The target is a TorD/DmsD family molecular chaperone from Adlercreutzia equolifaciens.

Target sequence: MEDSKKTASCPSDVEAQVAELEQAHVMMSLVGFALSAEPEEQLVKSLVGEDLWHELPYGGARRECVWGADRLNRWQLKARINSPADETTCLREEWFRSLAGPTVPLAPPWESVYREAGNRLFTDSTREVRAAFRAHGLEFEKKNREPDDHIGLMLSFLAVLAGREAEAVEAGDEETARSLQKDQADFIDNHVLTFVDEWAAAMAEKSDSDFYAGMALLACGLVKERRAQLEEELSDSEDAGATSGADGECCKEAVSCAC

Starting nanobody, numbered sequentially along the chain: EVQLVESGGGLVQAGGSLRLSCAASGRTDRIVIMGWFRQAPGKERTFVARIFILFGETYYADSVKGRFTISRDNAKNTVYLQMNSLKPEDTAIYYCAARPLSQLKGAEDYWGQGTQVTVSS

Folding the sequences together gives this model.
């Protein structure tokens, strides 16, 4: 029998899922890098010329992503007037002031700063985050010797896991994909959603940087979109166990196949 | 617009090695994903390897893990596929693909013309 993907005009469920995971990976990697690393001229050149902020490839319907994209579009319009070297200098000053120090940053990017104020949730967030990285064989290089519970490193971690999930999905390895989906959801719930709203609000309210306020709002929205996507993926995994993984059945029922 | 040119294909005996190259030209400064796909005679094109350009993270089809390595040369906008321990079932036309950031949402790739790899027994 001819497979149903030739009679339907939409991509297979696997292809659509891999594409969305690739989109999540790229966006979380980009934002994670922008937050965790001192800006360099190559970053400015790459982002100034892109028409990315008018139509985000991932998370665009999320309110925080809309707000972040608006700030980043405003940054981009201003940045085009400056030389790349001058803009890089401005971003470095903003990054140090907002995120890195040497004094207390305007919006500290570490979970532990926010969780230590909450008695009912007291845990060693830095140790827990490092353990999560180690469970997946990951250890991120940190240019500024920062604790592992940095939001930028957390986004990088989630990006790597999204890429590994795409690999598992493409291979038809449902058990590995489900395990990765659970680990991503648990990490977001236990370590990111605990503070990301407060951190992003602090950045948007206290920082004079359209770039870093935009990146913080975008980080918040991307994580929330990823969490919603994971909820659907985990629900589909339970249904796939009951209904088999035949992609034709998903296309017949799912409105999302209306690509 | 991006143009991709593959090279390095050829005839090799089983157990041998080849290195494919994919040179990107045109508006390459915003490519975020590059990869290799292959198409054996009478079969559909299948995924071989993927590299995410920002951090160089790599992923492979199960059939090639441990034997093939994807890598990049950022200075030349070139991606390589080192193929070791080649088997007759690796015989295919190998295609390079690239996705710029602007096409990430649509998941649309630019494709090369392909290069033939033939592995003899």
């Amino acid at each position: 029998m001819e497979d149903s993907k030739k009679t339907a005009s939409c991509p297979s469920d696997v292809e659509a899922q891999v594409a969305e995971l690739e989109q999540a990976h790229v966006m979380m990697s980009l934002v994670g890098f922008a937050l965790s690393a001192e800006p360099e001229e190559q970053l400015v050149k790459s982002l100034v010329g892109e028409d990315l902020w008018h139509e985000l490839p991932y998370g665009g319907a999320r309110r925080e992503c809309v707000w972040g994209a608006d700030r980043l579009n405003r940054w981009q319009l201003k940045a085009r007037i400056n030389s790349p070297a001058d803009e890089t200098t401005c971003l470095r000053e903003e990054w140090f002031r907002s995120l890195a120090g040497p004094t207390v940053p305007l919006a500290p990017p570490w979970e532990s700063v926010y969780r230590e104020a909450g008695n009912r949730l007291f845990t060693d967030s830095t140790r827990e985050v490092r353990a999560a990285f180690r469970a997946h064989g990951l250890e991120f290089e940190k240019k500024n010797r920062e604790p592992d519970d940095h939001i930028g490193l957390m986004l990088s971690f989630l990006a790597v896991l999204a890429g590994r999930e795409a690999e598992a999905v493409e291979a038809g390895d449902e058990e590995t994909a489900r395990s990765l989906q659970k680990d991503q959801a648990d990490f977001i719930d236990n370590h990111v959603l605990t503070f990301v709203d407060e951190w992003a609000a602090a950045m948007a309210e206290k920082s004079d940087s359209d770039f870093y306020a935009g990146m913080a709002l975008l980080a918040c929205g991307l994580v929330k979109e990823r969490r919603a996507q994971l909820e659907e993926e985990l629900s589909d995994s339970e249904d796939a166990g009951a209904t088999s993984g035949a992609d034709g059945e998903c296309c017949k029922e799912a409105v999302s196949c209306a690509c | 617009e991006v143009q991709l040119v593959e090279s390095g294909g050829g005839l090799v005996q089983a157990g041998g090695s080849l290195r494919l190259s994919c040179a990107a030209s045109g508006r390459t400064d915003r490519i975020v994903i590059m990869g290799w796909f292959r198409q054996a005679p009478g079969k559909e094109r299948t995924f071989v390897a993927r590299i995410f350009i920002l951090f160089g993270e790599t992923y492979y089809a199960d059939s090639v893990k441990g034997r093939f390595t994807i890598s990049r040369d950022n200075a030349k906008n070139t991606v390589y596929l080192q193929m070791n321990s080649l088997k007759p079932e690796d015989t295919a036309i190998y295609y390079c693909a690239a996705r710029p950031l602007s096409q990430l949402k649509g998941a649309e790739d630019y494709w090369g013309q392909g290069t033939q790899v033939t592995v003899s027994s």

All structures and outcomes here come from computation, and none is measured in an experiment.

Q: What does the swap V32→N in the nanobody's CDR1 do?

A: It is predicted to destabilize the complex severely. V32 rests against target V26, a hydrophobic side chain on a helix, whereas the mutant cannot be placed on the target with confidence. A polar amide is probably a poor partner for that nonpolar spot. The starting design remains the parent sequence.

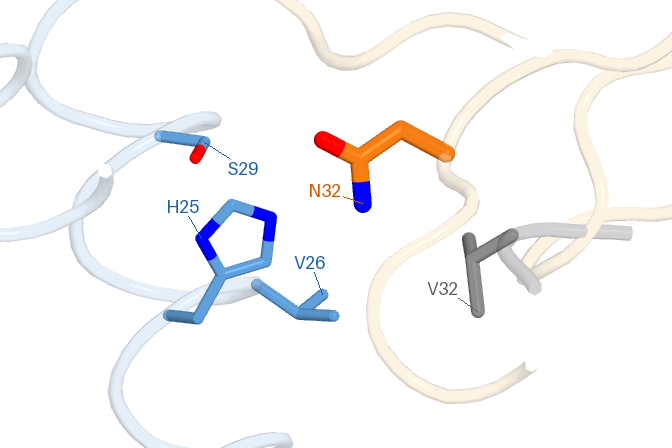
V32→N near target H25, V26 and S29, with the old side chain in gray, the new one in orange and target residues in blue. In every panel, a dashed line is a polar contact in that particular model; the text goes by what most predictions agree on, which may be fewer bonds.

Q: How does R99→N, in CDR3, compare with the parent sequence?

A: The mutant underperforms in silico. R99 forms a salt bridge with target E22, but N99 makes no lasting contact and the nanobody docks differently. Asparagine is shorter and uncharged, so it likely cannot hold the glutamate. R99 stays.

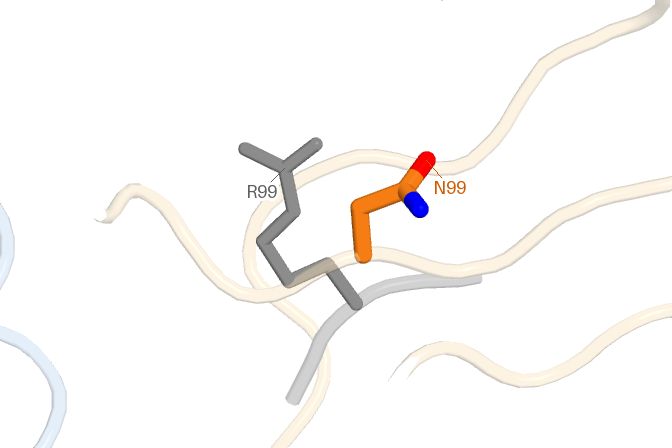
R99→N, with the old binder laid onto the new pose and no target residue close enough to draw.

Q: What happens with R30→S/F52→Y/F55→L, spanning CDR1 and CDR2?

A: This mutant outperforms by a wide margin in silico and becomes the parent sequence. R30 has a salt bridge to target E50 and hydrogen bonds to the backbone of target S46 and G49; the smaller S30 touches and hydrogen-bonds to E50 alone. Y52 covers target E22, H25 and V26 just as F52 does. L55 keeps the contact with target S29 but trades F33 for S156.

Elsewhere, binder D29 now meets target K45 and S46, and binder S102 hydrogen-bonds to target E50, while binder R50 stops packing against target E22. Shorter side chains may let the loops settle more closely, but no single swap can take the credit.

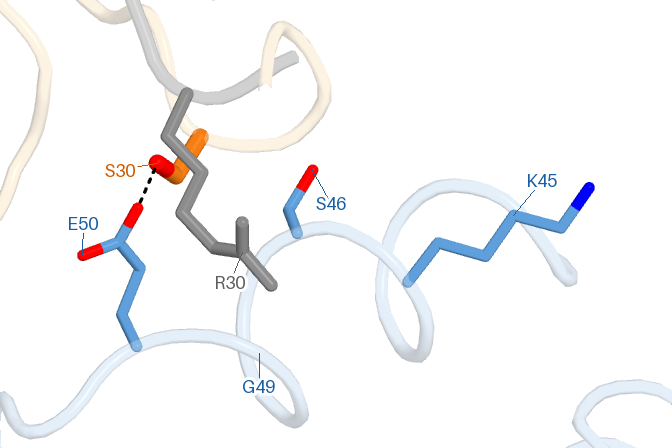
R30→S beside target K45, S46, G49 and E50.

Q: What is the effect of R99→Y in CDR3?

A: The complex is predicted to be much less stable. The salt bridge to target E22 disappears, Y99 finds no consistent partner, and the pose changes. Neither a small amide nor a large ring replaces arginine, which suggests that its positive charge and reach are what count. The swap is dropped.

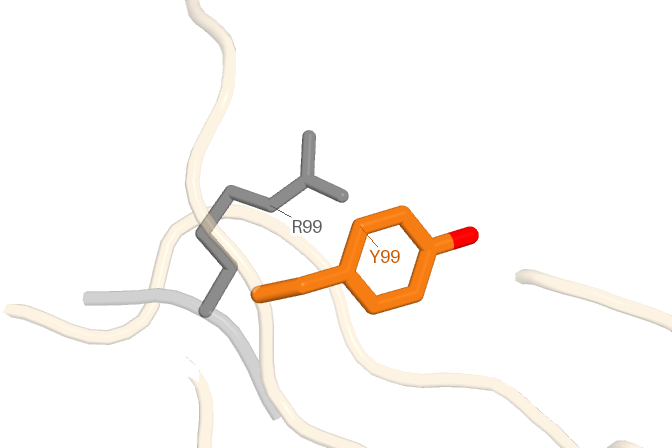
R99→Y, with the old binder laid onto the new pose and no target residue within drawing range.

Q: How does E108→Y, also in CDR3, fare?

A: It underperforms heavily in silico. Neither side chain touches the target consistently, yet binder K105 loses its backbone hydrogen bond to target Q23. The effect looks indirect, perhaps through a change in the shape of CDR3. E108 is retained.

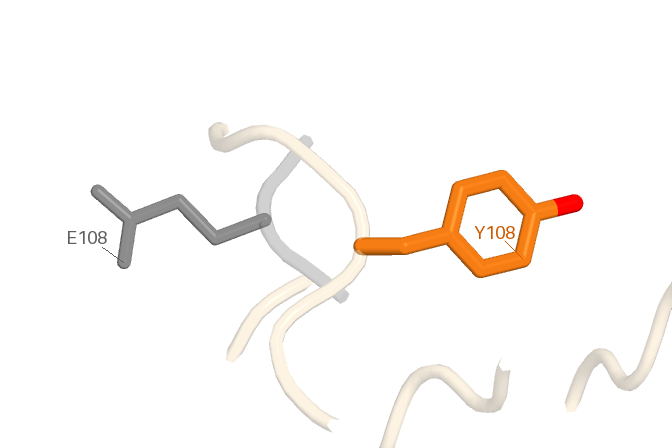
E108→Y, with no target residue near enough to be shown.

Q: What about the neighboring swap D109→N?

A: It is predicted to stabilize the complex, and the mutant becomes the parent sequence. Neither residue has a persistent target contact, so the contacts do not explain the gain. Removing a negative charge might help against a site rich in glutamates, but that is conjecture.

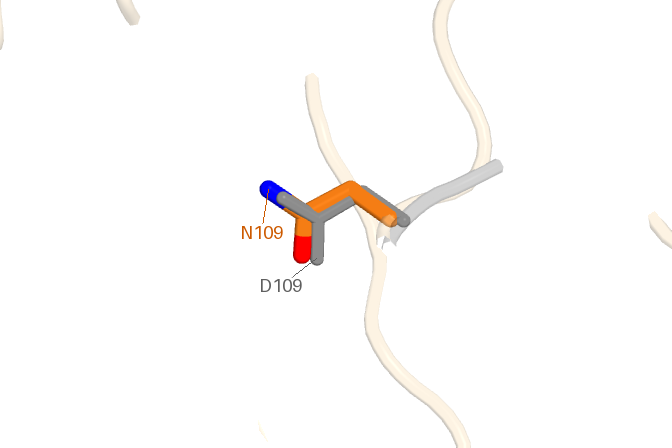
D109→N, with no target residue close enough to draw.

Q: What does E57→D do in CDR2?

A: The mutant outperforms in silico and takes over as the parent sequence. E57 leans on target V160, whereas D57 hydrogen-bonds to target H25. The charge is unchanged, so the shorter side chain probably places its carboxylate better for the histidine. The gain comes even though binder D29 loses touch with target K45.

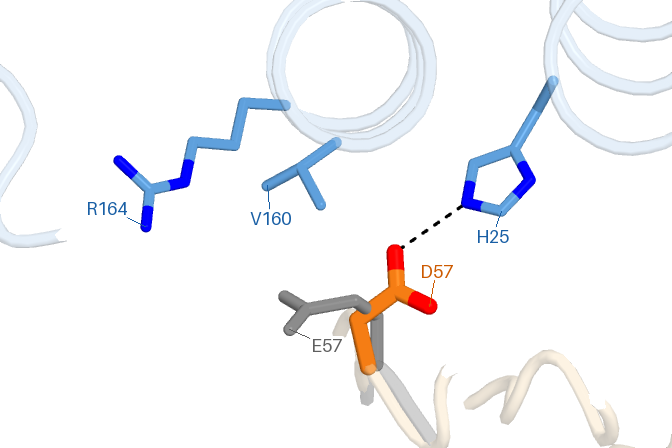
E57→D among target H25, V160 and R164.

Q: How does D57→L, at the same position, compare?

A: A large destabilization of the complex is predicted. L57 packs against target V160 but cannot hydrogen-bond to H25. Binder F47, Y52 and L54 also lose their packing with target E170, V26 and F33, respectively. Binder D29 regains target K45 and Y52 adds a hydrogen bond to target E22, evidently without compensating. The position seems to prefer a short polar group to a hydrophobic one, and D57 stays.

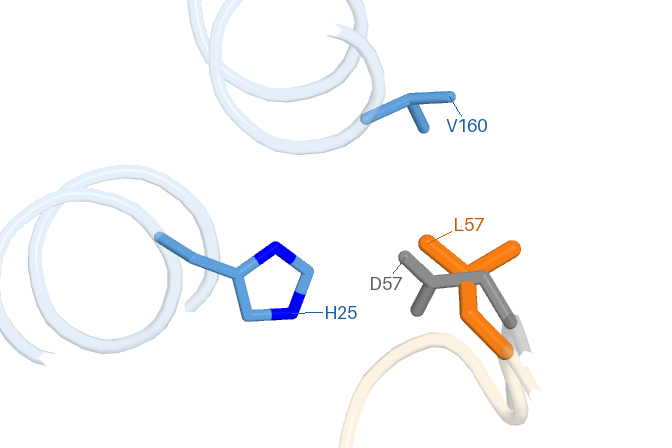
D57→L next to target H25 and V160.

Q: What follows from D29→S in CDR1?

A: The mutant performs about the same in silico. Both residues hydrogen-bond to target S46 through their own backbone, which probably explains why the side chain matters little. The parent sequence keeps D29.

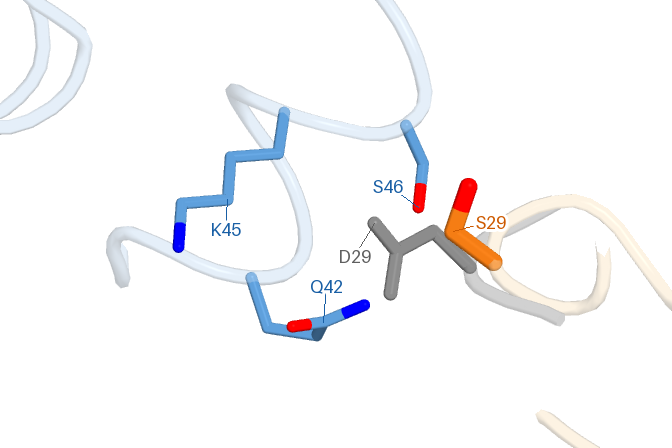
D29→S near target Q42, K45 and S46.

Q: What is the outcome of Y52→T in CDR2?

A: It is predicted to destabilize the complex greatly. The Y52 ring lies across target E22, H25 and V26, while T52 reaches only H25, albeit with a hydrogen bond. Binder D57 loses its own bond to that histidine, and binder Y59 loses one to the backbone of target V160. A small polar residue apparently cannot replace the broad surface of a ring, so Y52 is kept.

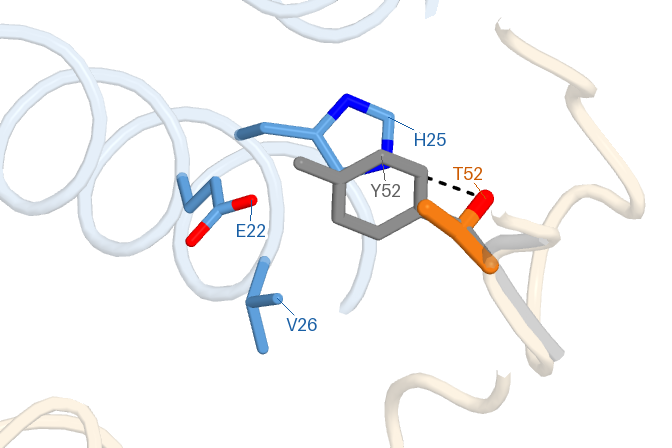
Y52→T facing target E22, H25 and V26.

Q: And what of Y52→F?

A: Predicted stability is essentially unchanged. F52 covers the same target residues, E22, H25 and V26, so the ring appears to matter and the hydroxyl does not. This also suggests that F52→Y contributes little to the earlier triple mutant. Y52 remains in the parent sequence.

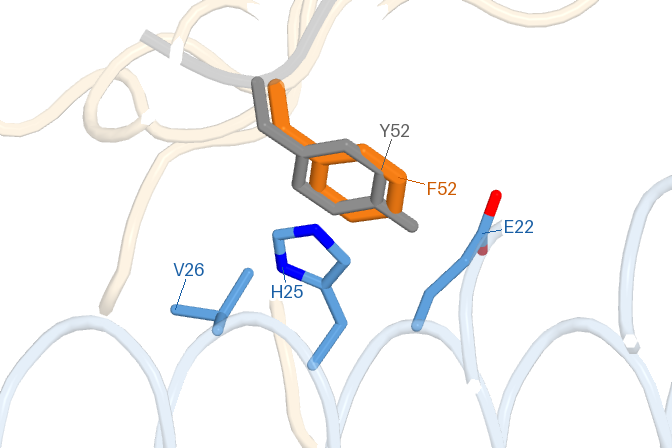
Y52→F against target E22, H25 and V26.

Q: What does L104→F do in CDR3?

A: This mutant badly underperforms in silico. L104 nestles among target Q23, V26 and P57, and its backbone hydrogen-bonds to Q23. With F104, no reliable docking arrangement emerges. The rigid ring may be too bulky for a space that suits leucine, and the swap is discarded.

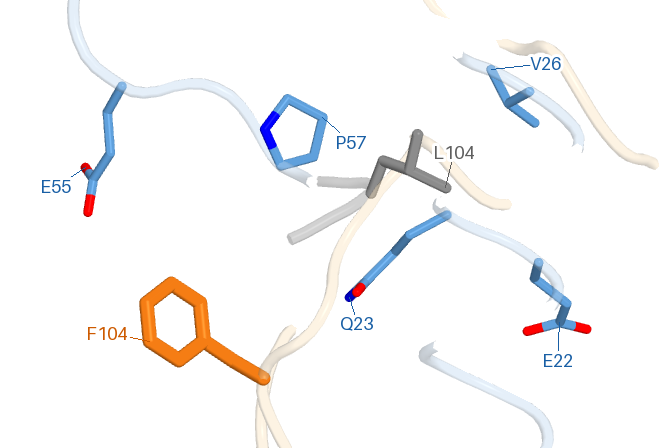
L104→F, with the mutant laid onto the earlier design's pose, near target E22, Q23, V26, E55 and P57.

Q: How does the same substitution fare nearby, as L101→F?

A: It makes no appreciable difference in silico. L101 touches target E50 and L52; F101 keeps L52, leaves E50 and reaches V26, M27 and P57. There seems to be room for a larger hydrophobic group here, although the extra contact brings no predicted benefit. L101 stays.

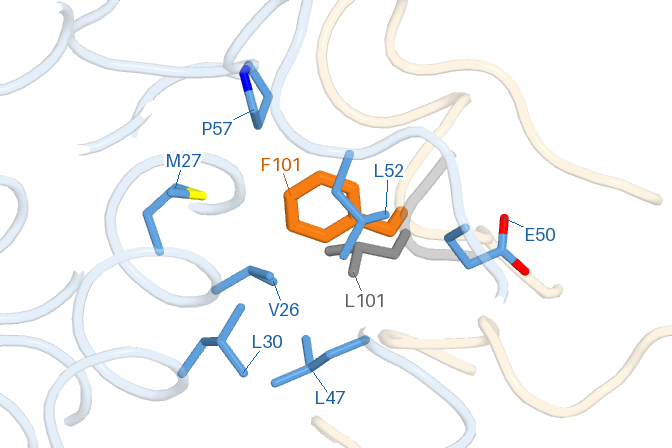
L101→F surrounded by target V26, M27, L30, L47, E50, L52 and P57.

Q: What happens with L104→P in CDR3?

A: The swap is predicted to destabilize the complex. P104 touches only target E55, giving up the packing on Q23, V26 and P57 and the backbone hydrogen bond to Q23. Binder K105 also loses its bond to Q23 and its contact with P57, although binder S102 picks up a hydrogen bond to target E50. Proline has no backbone NH and restricts the loop, which may pull both residues out of position. With phenylalanine also disfavored, leucine's shape looks important, and L104 is retained.

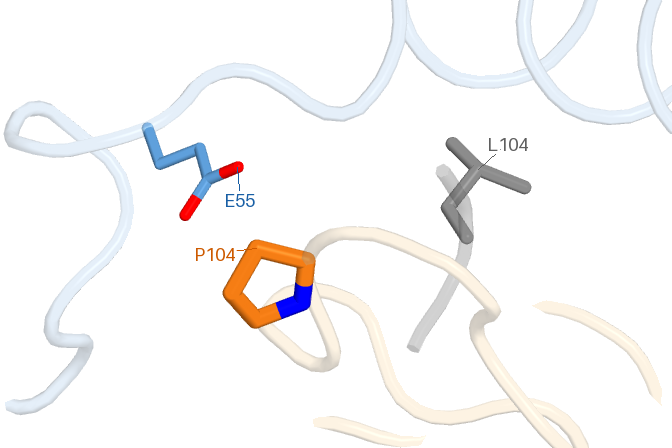
L104→P beside target E55, with the old binder laid onto the new pose.

Q: What is the effect of S30→G in CDR1?

A: The mutant is on a par with the parent sequence in silico. S30 packs against target E50 and hydrogen-bonds to it, while G30 only grazes it, so that bond probably adds little. S30 is kept.

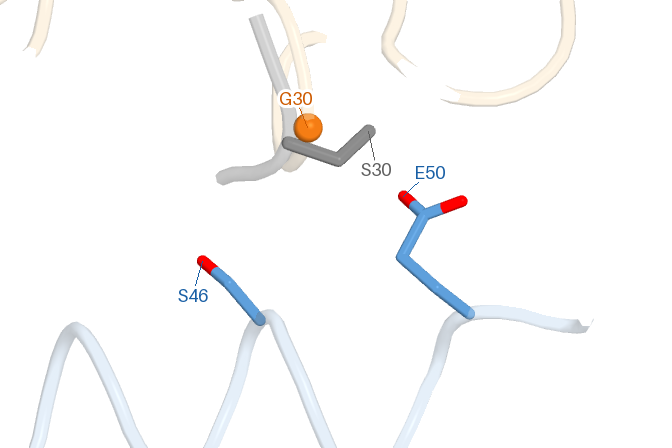
S30→G near target S46 and E50.

The best design overall carries R30→S/F52→Y/F55→L/E57→D/D109→N. It far outperforms the starting nanobody in silico, and its interface is predicted with confidence.

Final sequence: EVQLVESGGGLVQAGGSLRLSCAASGRTDSIVIMGWFRQAPGKERTFVARIYILLGDTYYADSVKGRFTISRDNAKNTVYLQMNSLKPEDTAIYYCAARPLSQLKGAENYWGQGTQVTVSS

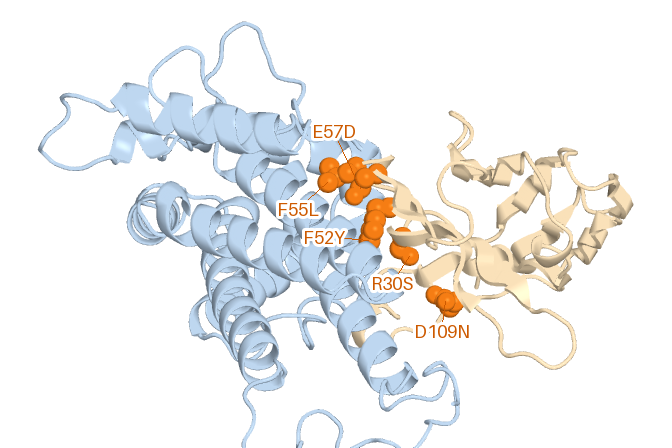
The whole final complex, with the target in pale blue, the binder in pale orange and the side chains that differ from the start as orange spheres.

Against this target, the predictions favor a binder centered on the helical surface formed by target E22, Q23, H25 and V26. Target V26 suits nonpolar partners, supplied by binder V32, I33, an aromatic ring at 52 (Y or F) and L104. Target E22 suits positive charge, from binder R99 and R50, and target H25 pairs best with a short aspartate at binder position 57. Target Q23 hydrogen-bonds to the backbone of binder L104 and K105, so the shape of that loop appears worth preserving.

Around this core, binder K105 pairs with target E55, and binder L54 and L55 cover target S29. The binder's F47, R50, Y59, Y60 and K65 meet the helical stretch from target V160 to E170. These contacts recur in the models but are not tested individually.

The predictions leave some freedom in the binder: D or S at 29, S or G at 30, and L or F at 101. Away from direct contact, they prefer N to D at 109 and E to Y at 108. They disfavor asparagine at 32, a small residue such as threonine at 52, leucine at 57, loss of the arginine at 99, and phenylalanine or proline at 104.